Substitutions in a minibinder against Chlamydiia glucokinase

A threonine set between two cysteines marks one loop of the binding site on glucokinase from Chlamydiia, an enzyme that phosphorylates glucose. The starting design, a 63-residue minibinder, lay against this loop and the surfaces around it, using three helices and a long loop between the first two. None of the binders was made or assayed, so every structure and effect on binding described here was computed.

Target sequence: MKNSFAIGIDLGGTKIEIALIDSDGQATENIKMPTQVEAGYEAIKNDIFQAIQALQMKAKHQIIGIGIGVPGQIHATDGTVIFAPNLKWENKPIQQDLIKMTKLPVLVTNDVRAAAWGEWLHGAGIGCQDLVCLFVGTGVGSGIIANGKLLQGATNAAGELGHTVILLNGPICTCGNRGCLEALASGWAIAKAAKNKIQEEPGLNTKILDLASGEIQNVTAKLVIEAYHEKDPLAIAVIAHMQEALVAGCVNIVNTFNPERLILGGGVLSNLPETLNFIQDQVAKLSLRAPSAKLKILPAALTKNAGAIGAGTMAWQTL

Starting design: MSDDELDNLVGAGASYLDEDGWDQPAPQERAPLLAAQRLRRMARRGLTEEDDLAWWSWYLNDR

This is the structural model for those sequences.
Amino acid sequence: MKNSFAIGIDLGGTKIEIALIDSDGQATENIKMPTQVEAGYEAIKNDIFQAIQALQMKAKHQIIGIGIGVPGQIHATDGTVIFAPNLKWENKPIQQDLIKMTKLPVLVTNDVRAAAWGEWLHGAGIGCQDLVCLFVGTGVGSGIIANGKLLQGATNAAGELGHTVILLNGPICTCGNRGCLEALASGWAIAKAAKNKIQEEPGLNTKILDLASGEIQNVTAKLVIEAYHEKDPLAIAVIAHMQEALVAGCVNIVNTFNPERLILGGGVLSNLPETLNFIQDQVAKLSLRAPSAKLKILPAALTKNAGAIGAGTMAWQTL
Amino acid sequence: MSDDELDNLVGAGASYLDEDGWDQPAPQERAPLLAAQRLRRMARRGLTEEDDLAWWSWYLNDR
Repeated sequence: MKNSFAIGIDLGGTKIEIALIDSDGQATENIKMPTQVEAGYEAIKNDIFQAIQALQMKAKHQIIGIGIGVPGQIHATDGTVIFAPNLKWENKPIQQDLIKMTKLPVLVTNDVRAAAWGEWLHGAGIGCQDLVCLFVGTGVGSGIIANGKLLQGATNAAGELGHTVILLNGPICTCGNRGCLEALASGWAIAKAAKNKIQEEPGLNTKILDLASGEIQNVTAKLVIEAYHEKDPLAIAVIAHMQEALVAGCVNIVNTFNPERLILGGGVLSNLPETLNFIQDQVAKLSLRAPSAKLKILPAALTKNAGAIGAGTMAWQTL
Repeated sequence: MSDDELDNLVGAGASYLDEDGWDQPAPQERAPLLAAQRLRRMARRGLTEEDDLAWWSWYLNDR
């Protein structure tokens, strides 16, 4: 008999998902809507507020508070969204604005950290005090639970594991540094590696280019992975290099954080299912024995609604 | 935006939690401030796009 809920919000660049989240992490009464990025901050904020009101009226339940995951950098103390390029936001006070509009407690957090929180309490991390979630999609994002607490850092910027340097003097990352894990193992890095090889070798026979309809600018991580499953030699080489980089990143994570679980997720990895076993085998060989002694490497369990569940779960635990 | 404010920005808006968001282009293609940040950071290190292309040429062919 649960009479109380948190509202969990996954605010993305293409869609918004809003749900009632109970104390067990179960989501109900979902509302999905497109994100009106071009209409601006006020339009997005008002759409969110209307959806909150609809859930409040419809459910007639006690709402304890609101958790919002945002794809961006969140100010450490006041929940201002400092920068969210997918939303075209700079310095947006969404936490304060929604508190004022709803009269409810509001927590704003990064979307990846929200997902890691969800995995910790309701997913592959249940029962742990120490875990790292690493998500490999277009980029590489992570969330870290240490000693039963989400690692925030001095300025709420901890856990940028995608921008840790794993290859000194390596390829240039989107962040402007060299050799970041993301620059070698991300979806965009996979696509870039394939494009660079095709561009360098005119007339190269590869299924990647065939799948791109002969147009190098159409090459994506998805097409490289599709070609990989069709045994294309270039795709195999690109994926092998990505897997080596990912192992290096995972070894560093294990030796640095000594987690009970390393949870691996994201669309790139879910489309390369053999990569988990490869990482497990290599981490066992390459990591120090003490930090790896209790380690389990697991796939992320919250595949749908992870952002909304995570955000709502954080509201339950911290508000 | 000042150079210090630009340097303090972390994180790109890359999505890793959505089936439709995992194969998108690099954020710099859609976020001018991230593109400016990258260029400024590269310049501080004396790096160019040619350096990146040379690295990929070496890694994919000569290694």

The first step combined D18E in the binder's long loop, R38P in its second helix and D51Y in its third, and was predicted to impair binding severely. R38 had hydrogen-bonded to the backbone of target C173 and rested against target T174, whereas D18 and D51 had only grazed the target. The variant could not be placed reliably, so its contacts were unknown. Proline cannot donate that hydrogen bond and tends to disrupt helices, making R38P a plausible cause, though an unproven one.

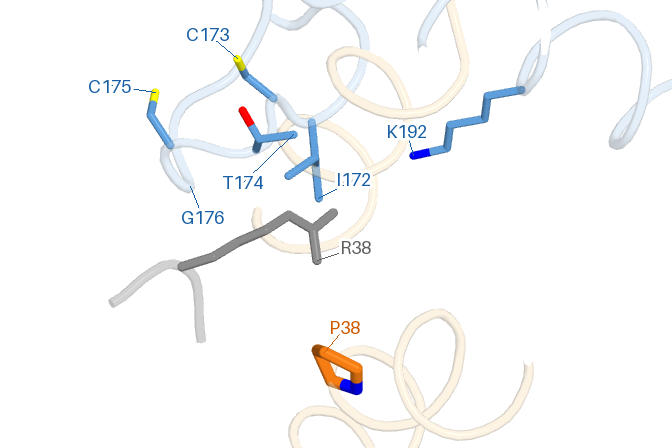
R38P beside target C173, T174 and K192, with the variant laid onto the earlier pose, the old side chain gray, the new one orange and target residues blue. The close-ups each come from a single predicted structure, whose polar contacts are dashed; the text follows the consensus of the predictions, so the two can differ.

The second step, again from the starting design, introduced Q28L and A31L in the long loop, a pair expected to hurt binding. Q28 had lain against target T174 and hydrogen-bonded to its backbone, while A31 had just reached target P85. No dependable pose emerged. A leucine side chain cannot form hydrogen bonds, so the loop may have lost a polar attachment at position 28.

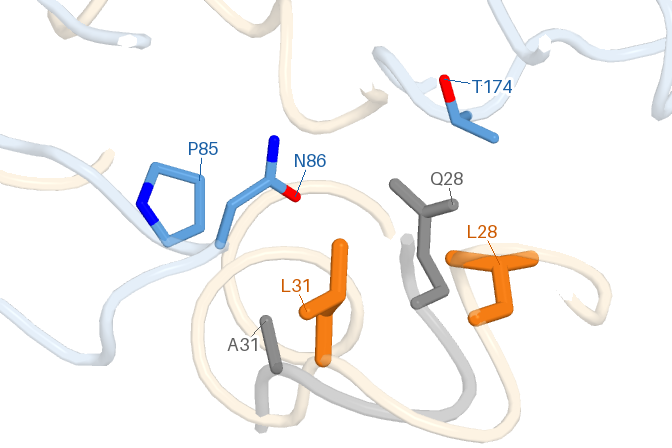
Q28L and A31L with target P85, N86 and T174.

The third step placed Q28H and A31F at the same positions and was predicted to improve binding greatly. H28 stayed against target T174 and hydrogen-bonded to it through both backbone and side chain. The ring of F31 covered target P85 and N86, which alanine had been too short to do. Binder L17 lost its contact with target A115. A polar partner for the threonine and a flat aromatic face for the proline probably suited this surface, although their contributions could not be separated. Both substitutions were carried forward in what became the best design so far.

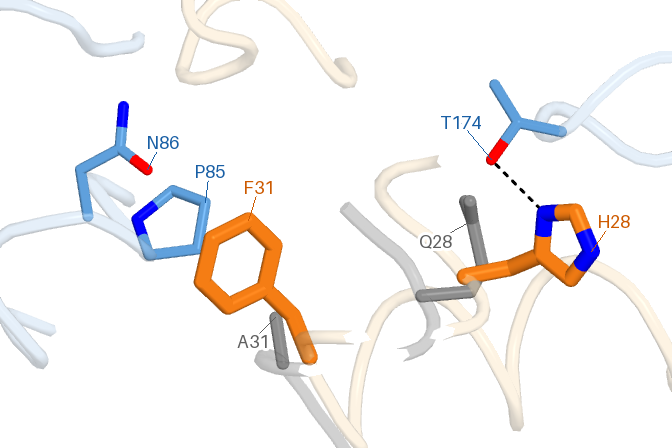
Q28H and A31F with target T174, P85 and N86.

In the fourth step, A14R and A26P in the long loop, together with M42F in the second helix, were expected to hurt binding considerably. Position 14 had no lasting target contact before or after. P26 still met target W188, and F42 met target I172 and G176 as methionine had. Binder L60 drew away from target N196, but the contacts did little to explain so large an effect.

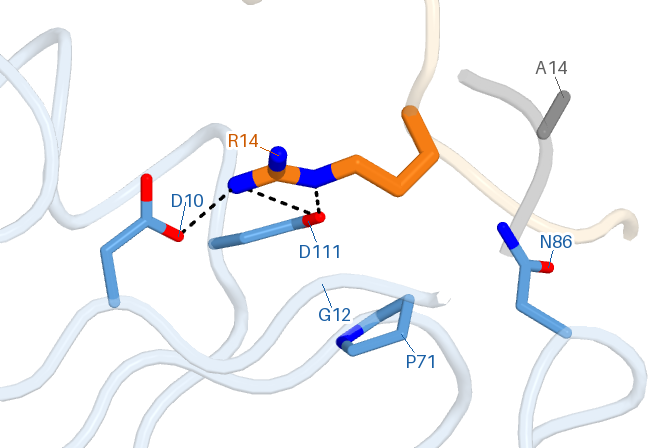
A14R near target D10, P71 and D111, with the earlier binder laid onto the new pose.

The fifth step paired L9Q in the first helix with Q24E in the long loop, and the prediction was that binding would be impaired. Q9 remained against target F83, but offered a polar amide where leucine had given the ring a hydrophobic partner. E24 kept the contact and backbone hydrogen bond with target T138, while neighbouring binder D23 lost its own bond to that residue. Binder L17 shifted from target V112 to A115, and binder L6 reached target F83. The added polarity at either position could have been responsible.

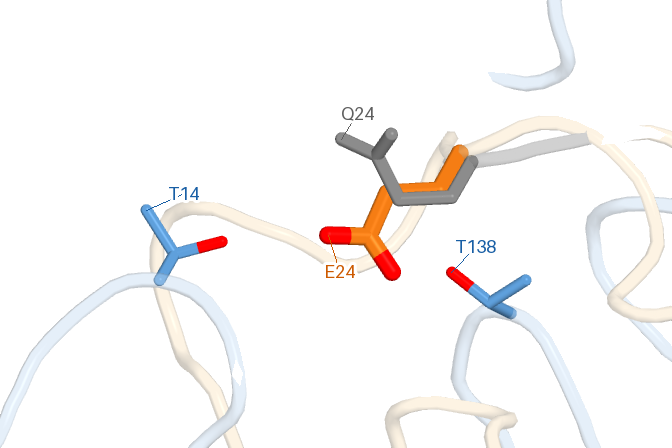
Q24E with target T14 and T138.

The sixth step altered the third helix with W55Y, S57D and L60F, and was predicted to leave binding essentially unchanged. Y55 kept tryptophan's contacts with target L167, G170 and P171, but gave up L184 and exchanged a hydrogen bond to the N169 backbone for one to H241. F60 left target N196, held K197 and reached A193, L234 and V238. D57 replaced a hydrogen bond to target E200 with an approach between like charges. Gains and losses may have cancelled, and the substitutions were not kept.

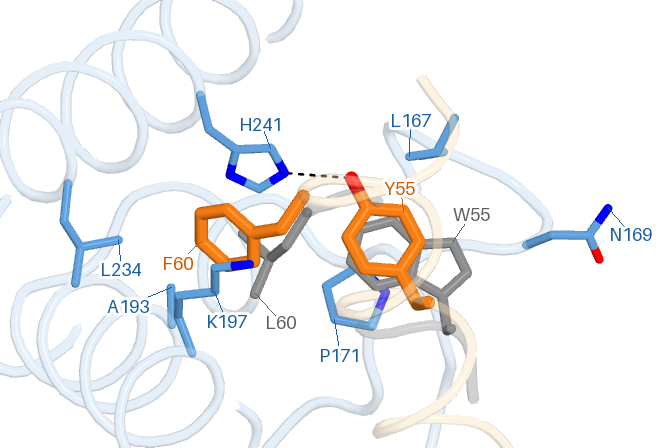
W55Y and L60F with target L167, P171, A193, K197, L234 and H241.

In the seventh step, D52F and W55K, also in the third helix, were expected to do substantial harm to binding. D52 had formed a salt bridge with target K192 and a hydrogen bond to the backbone of target I172; phenylalanine merely rested against I172. K55 touched only target N169, abandoning the largely nonpolar patch of L167, G170, P171 and L184. As tyrosine had been tolerated there, the result suggested a need for an aromatic ring at 55, for the carboxylate at 52, or for both.

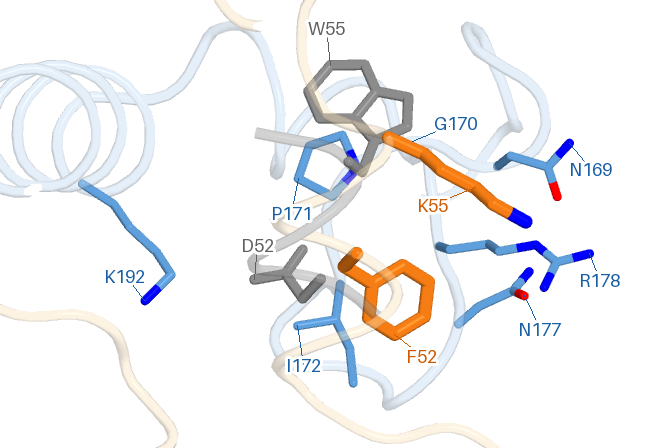
D52F and W55K with target N169, P171, I172 and K192.

The eighth step brought together E19K and A26L in the long loop and R38M in the second helix. It was predicted to impair binding sharply, and the variant's position on the target was uncertain. E19 had formed a salt bridge with target K15, which a lysine could not preserve, and leucine added bulk where A26 had met target W188. Methionine kept much of arginine's length but could not donate its hydrogen bond to the backbone of target C173. Any of these might have contributed.

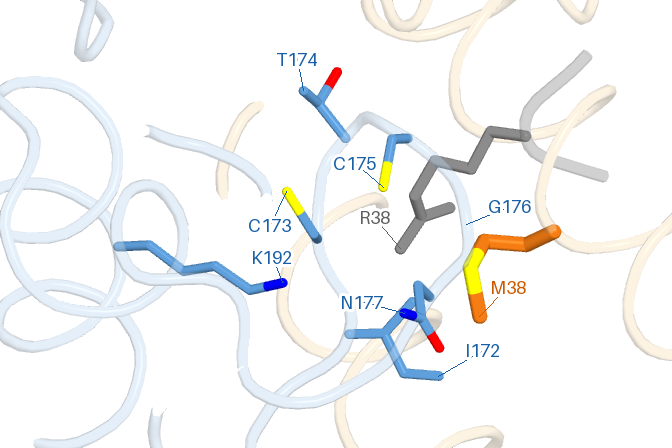
R38M beside target C173, T174, G176 and K192, with the variant laid onto the earlier pose.

The ninth step, L9V in the first helix with R38D in the second, was expected to hurt binding badly. Again the modelling settled on no trustworthy arrangement. Valine shortened the side chain that had met target F83. R38 had sat near the like charge of target K192, so an acid might have seemed a better match, but aspartate is short and cannot donate a hydrogen bond to a backbone carbonyl. Arginine's reach and bond to target C173 may have outweighed the repulsion, although position 38 was never changed alone.

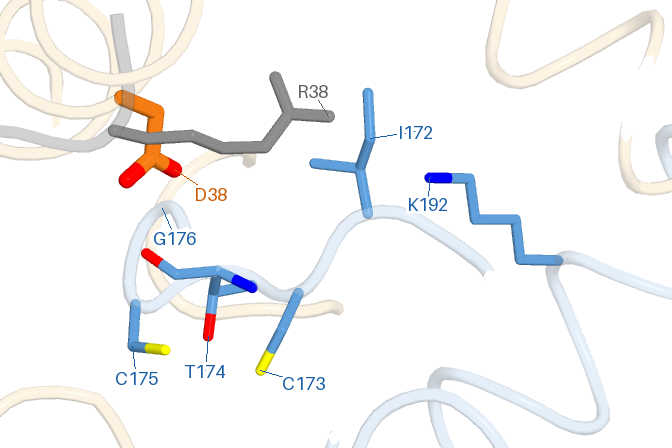
R38D with target C173, T174, G176 and K192.

For the tenth step, R41T and M42I in the second helix, a large impairment of binding was predicted. T41 still touched target G176 but lacked arginine's hydrogen bond to the backbone of target C175. I42 kept target I172 and lost G176. Both new side chains are shorter and branch close to the backbone, and they probably reached less well along the target's cysteine-containing loop.

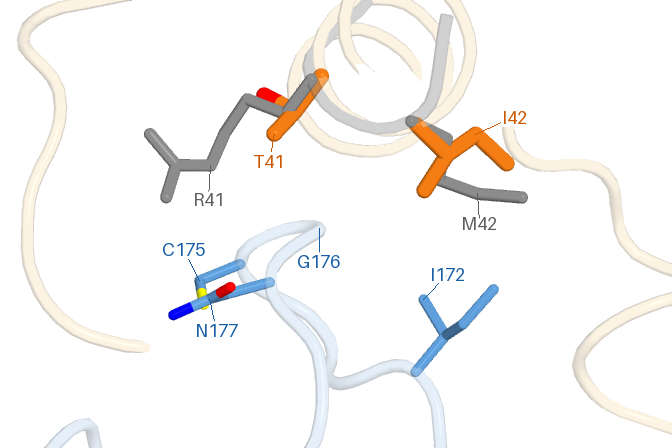
R41T and M42I with target I172, C175 and G176.

The eleventh step combined L17P and F31D in the long loop with R45Q in the second helix, and was expected to hurt binding. P17 stayed on target F135 and traded V112 for A115. D31 touched target P85 but no longer N86, while Q45 hydrogen-bonded to the backbone of target G176 in place of arginine's bond to N177. Binder D20 gained a salt bridge with target K15. Exchanging an aromatic ring for a small acid beside the target proline was one likely cost.

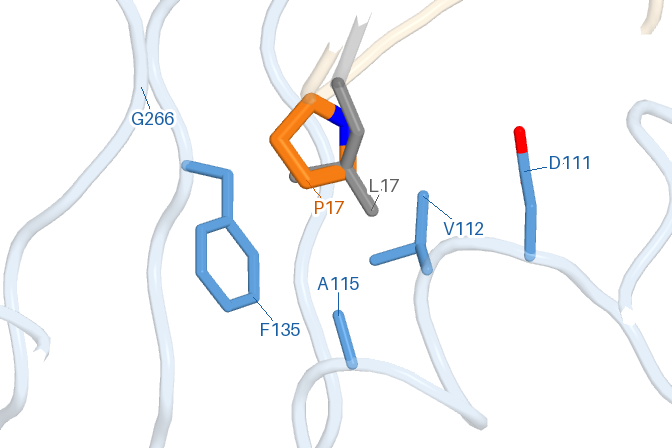
L17P with target D111, V112, A115 and F135.

In the twelfth step, Q24L in the long loop, with A36E and R45Q in the second helix, was predicted to improve binding. L24 retained the contact and backbone hydrogen bond with target T138, a bond that needs no polar side chain. Position 36 had no persistent target contact in either form, and Q45 again bonded to the backbone of target G176. Elsewhere, binder L9 added contacts with target I82 and E90, and binder V10 moved from target Q73 to F83. No single substitution could be credited, but the recurrence of R45Q suggested that the preceding loss had come from L17P or F31D. All three substitutions were carried forward into the new best design so far.

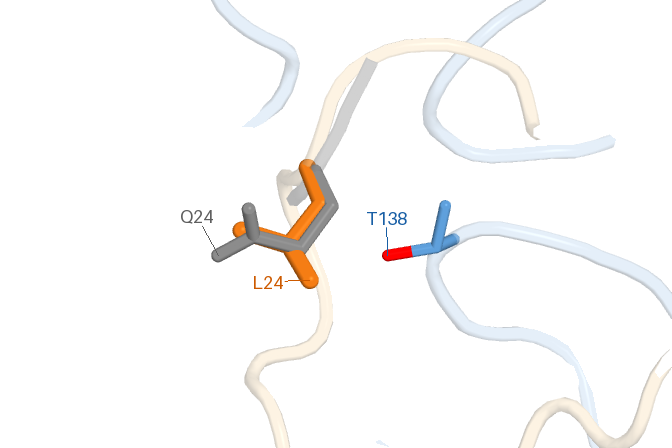
Q24L with target T138.

The thirteenth step introduced D23T and F31A in the long loop and L60Q in the third helix, with a heavy predicted cost to binding. D23 had touched target T220 and K222 and hydrogen-bonded through its backbone to T138, and L60 had lain along target K197. The variant had no reliable pose. Restoring alanine removed the ring that had covered target P85 and N86, so the result was consistent with a role for F31 without establishing one.

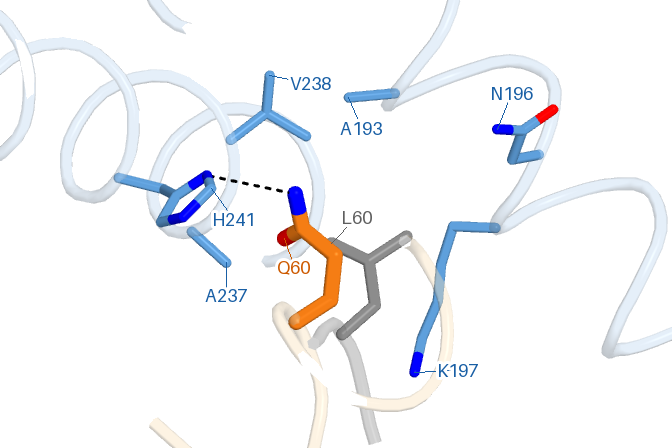
L60Q with target N196, K197, V238 and H241.

In the fourteenth step, H28D in the long loop and M42A in the second helix were expected to hurt binding markedly. D28 remained against target T174 but made neither of histidine's hydrogen bonds. A42 lost target I172 and scarcely reached G176. Both substitutions loosened the modelled hold on the same target loop, which probably accounted for the result.

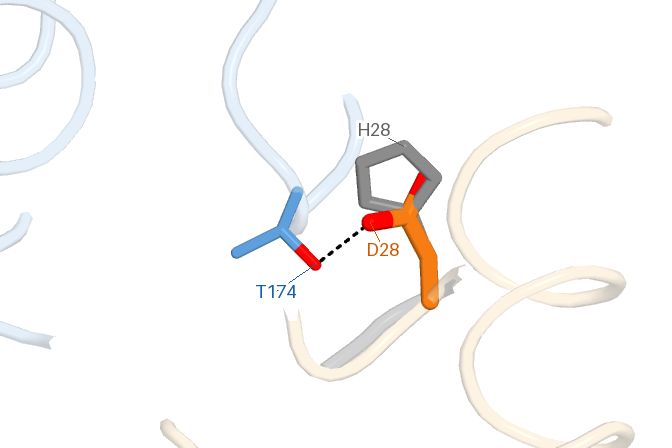
H28D with target T174.

The best design overall came from the twelfth step and carried Q24L, Q28H, A31F, A36E and R45Q. It was predicted to bind far better than the starting design, and its interface was modelled with confidence.

Final design: MSDDELDNLVGAGASYLDEDGWDLPAPHERFPLLAEQRLRRMARQGLTEEDDLAWWSWYLNDR

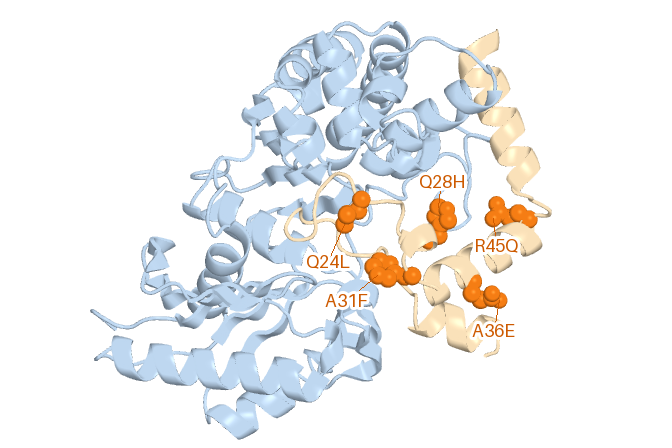
The whole final complex, with the target pale blue, the binder pale orange and the side chains that differ from the start as orange spheres.

Although substitutions were always assessed in groups, the predictions favored a binder that held the target loop from I172 to G176 at several points. This meant histidine at binder position 28 for target T174, arginines at 38 and 41 for the backbone of C173 and C175, methionine at 42 against I172 and G176, and aspartate at 52 for I172 and K192. They also favored phenylalanine at binder position 31 over target P85 and N86, an aromatic residue at 55 on the patch around target P171, and leucines at 9 and 24 beside target F83 and T138. Glutamine was accepted at 45. Binder Y16, by target G139 to G141, and W22, between target T138, I225 and V268, made extensive contacts but were never varied. The predictions argued against shortening the side chains that reached the cysteine-containing loop, removing their hydrogen bonds, replacing the rings at 31 and 55 with charged residues, or giving up R38 merely to relieve its like charge with target K192.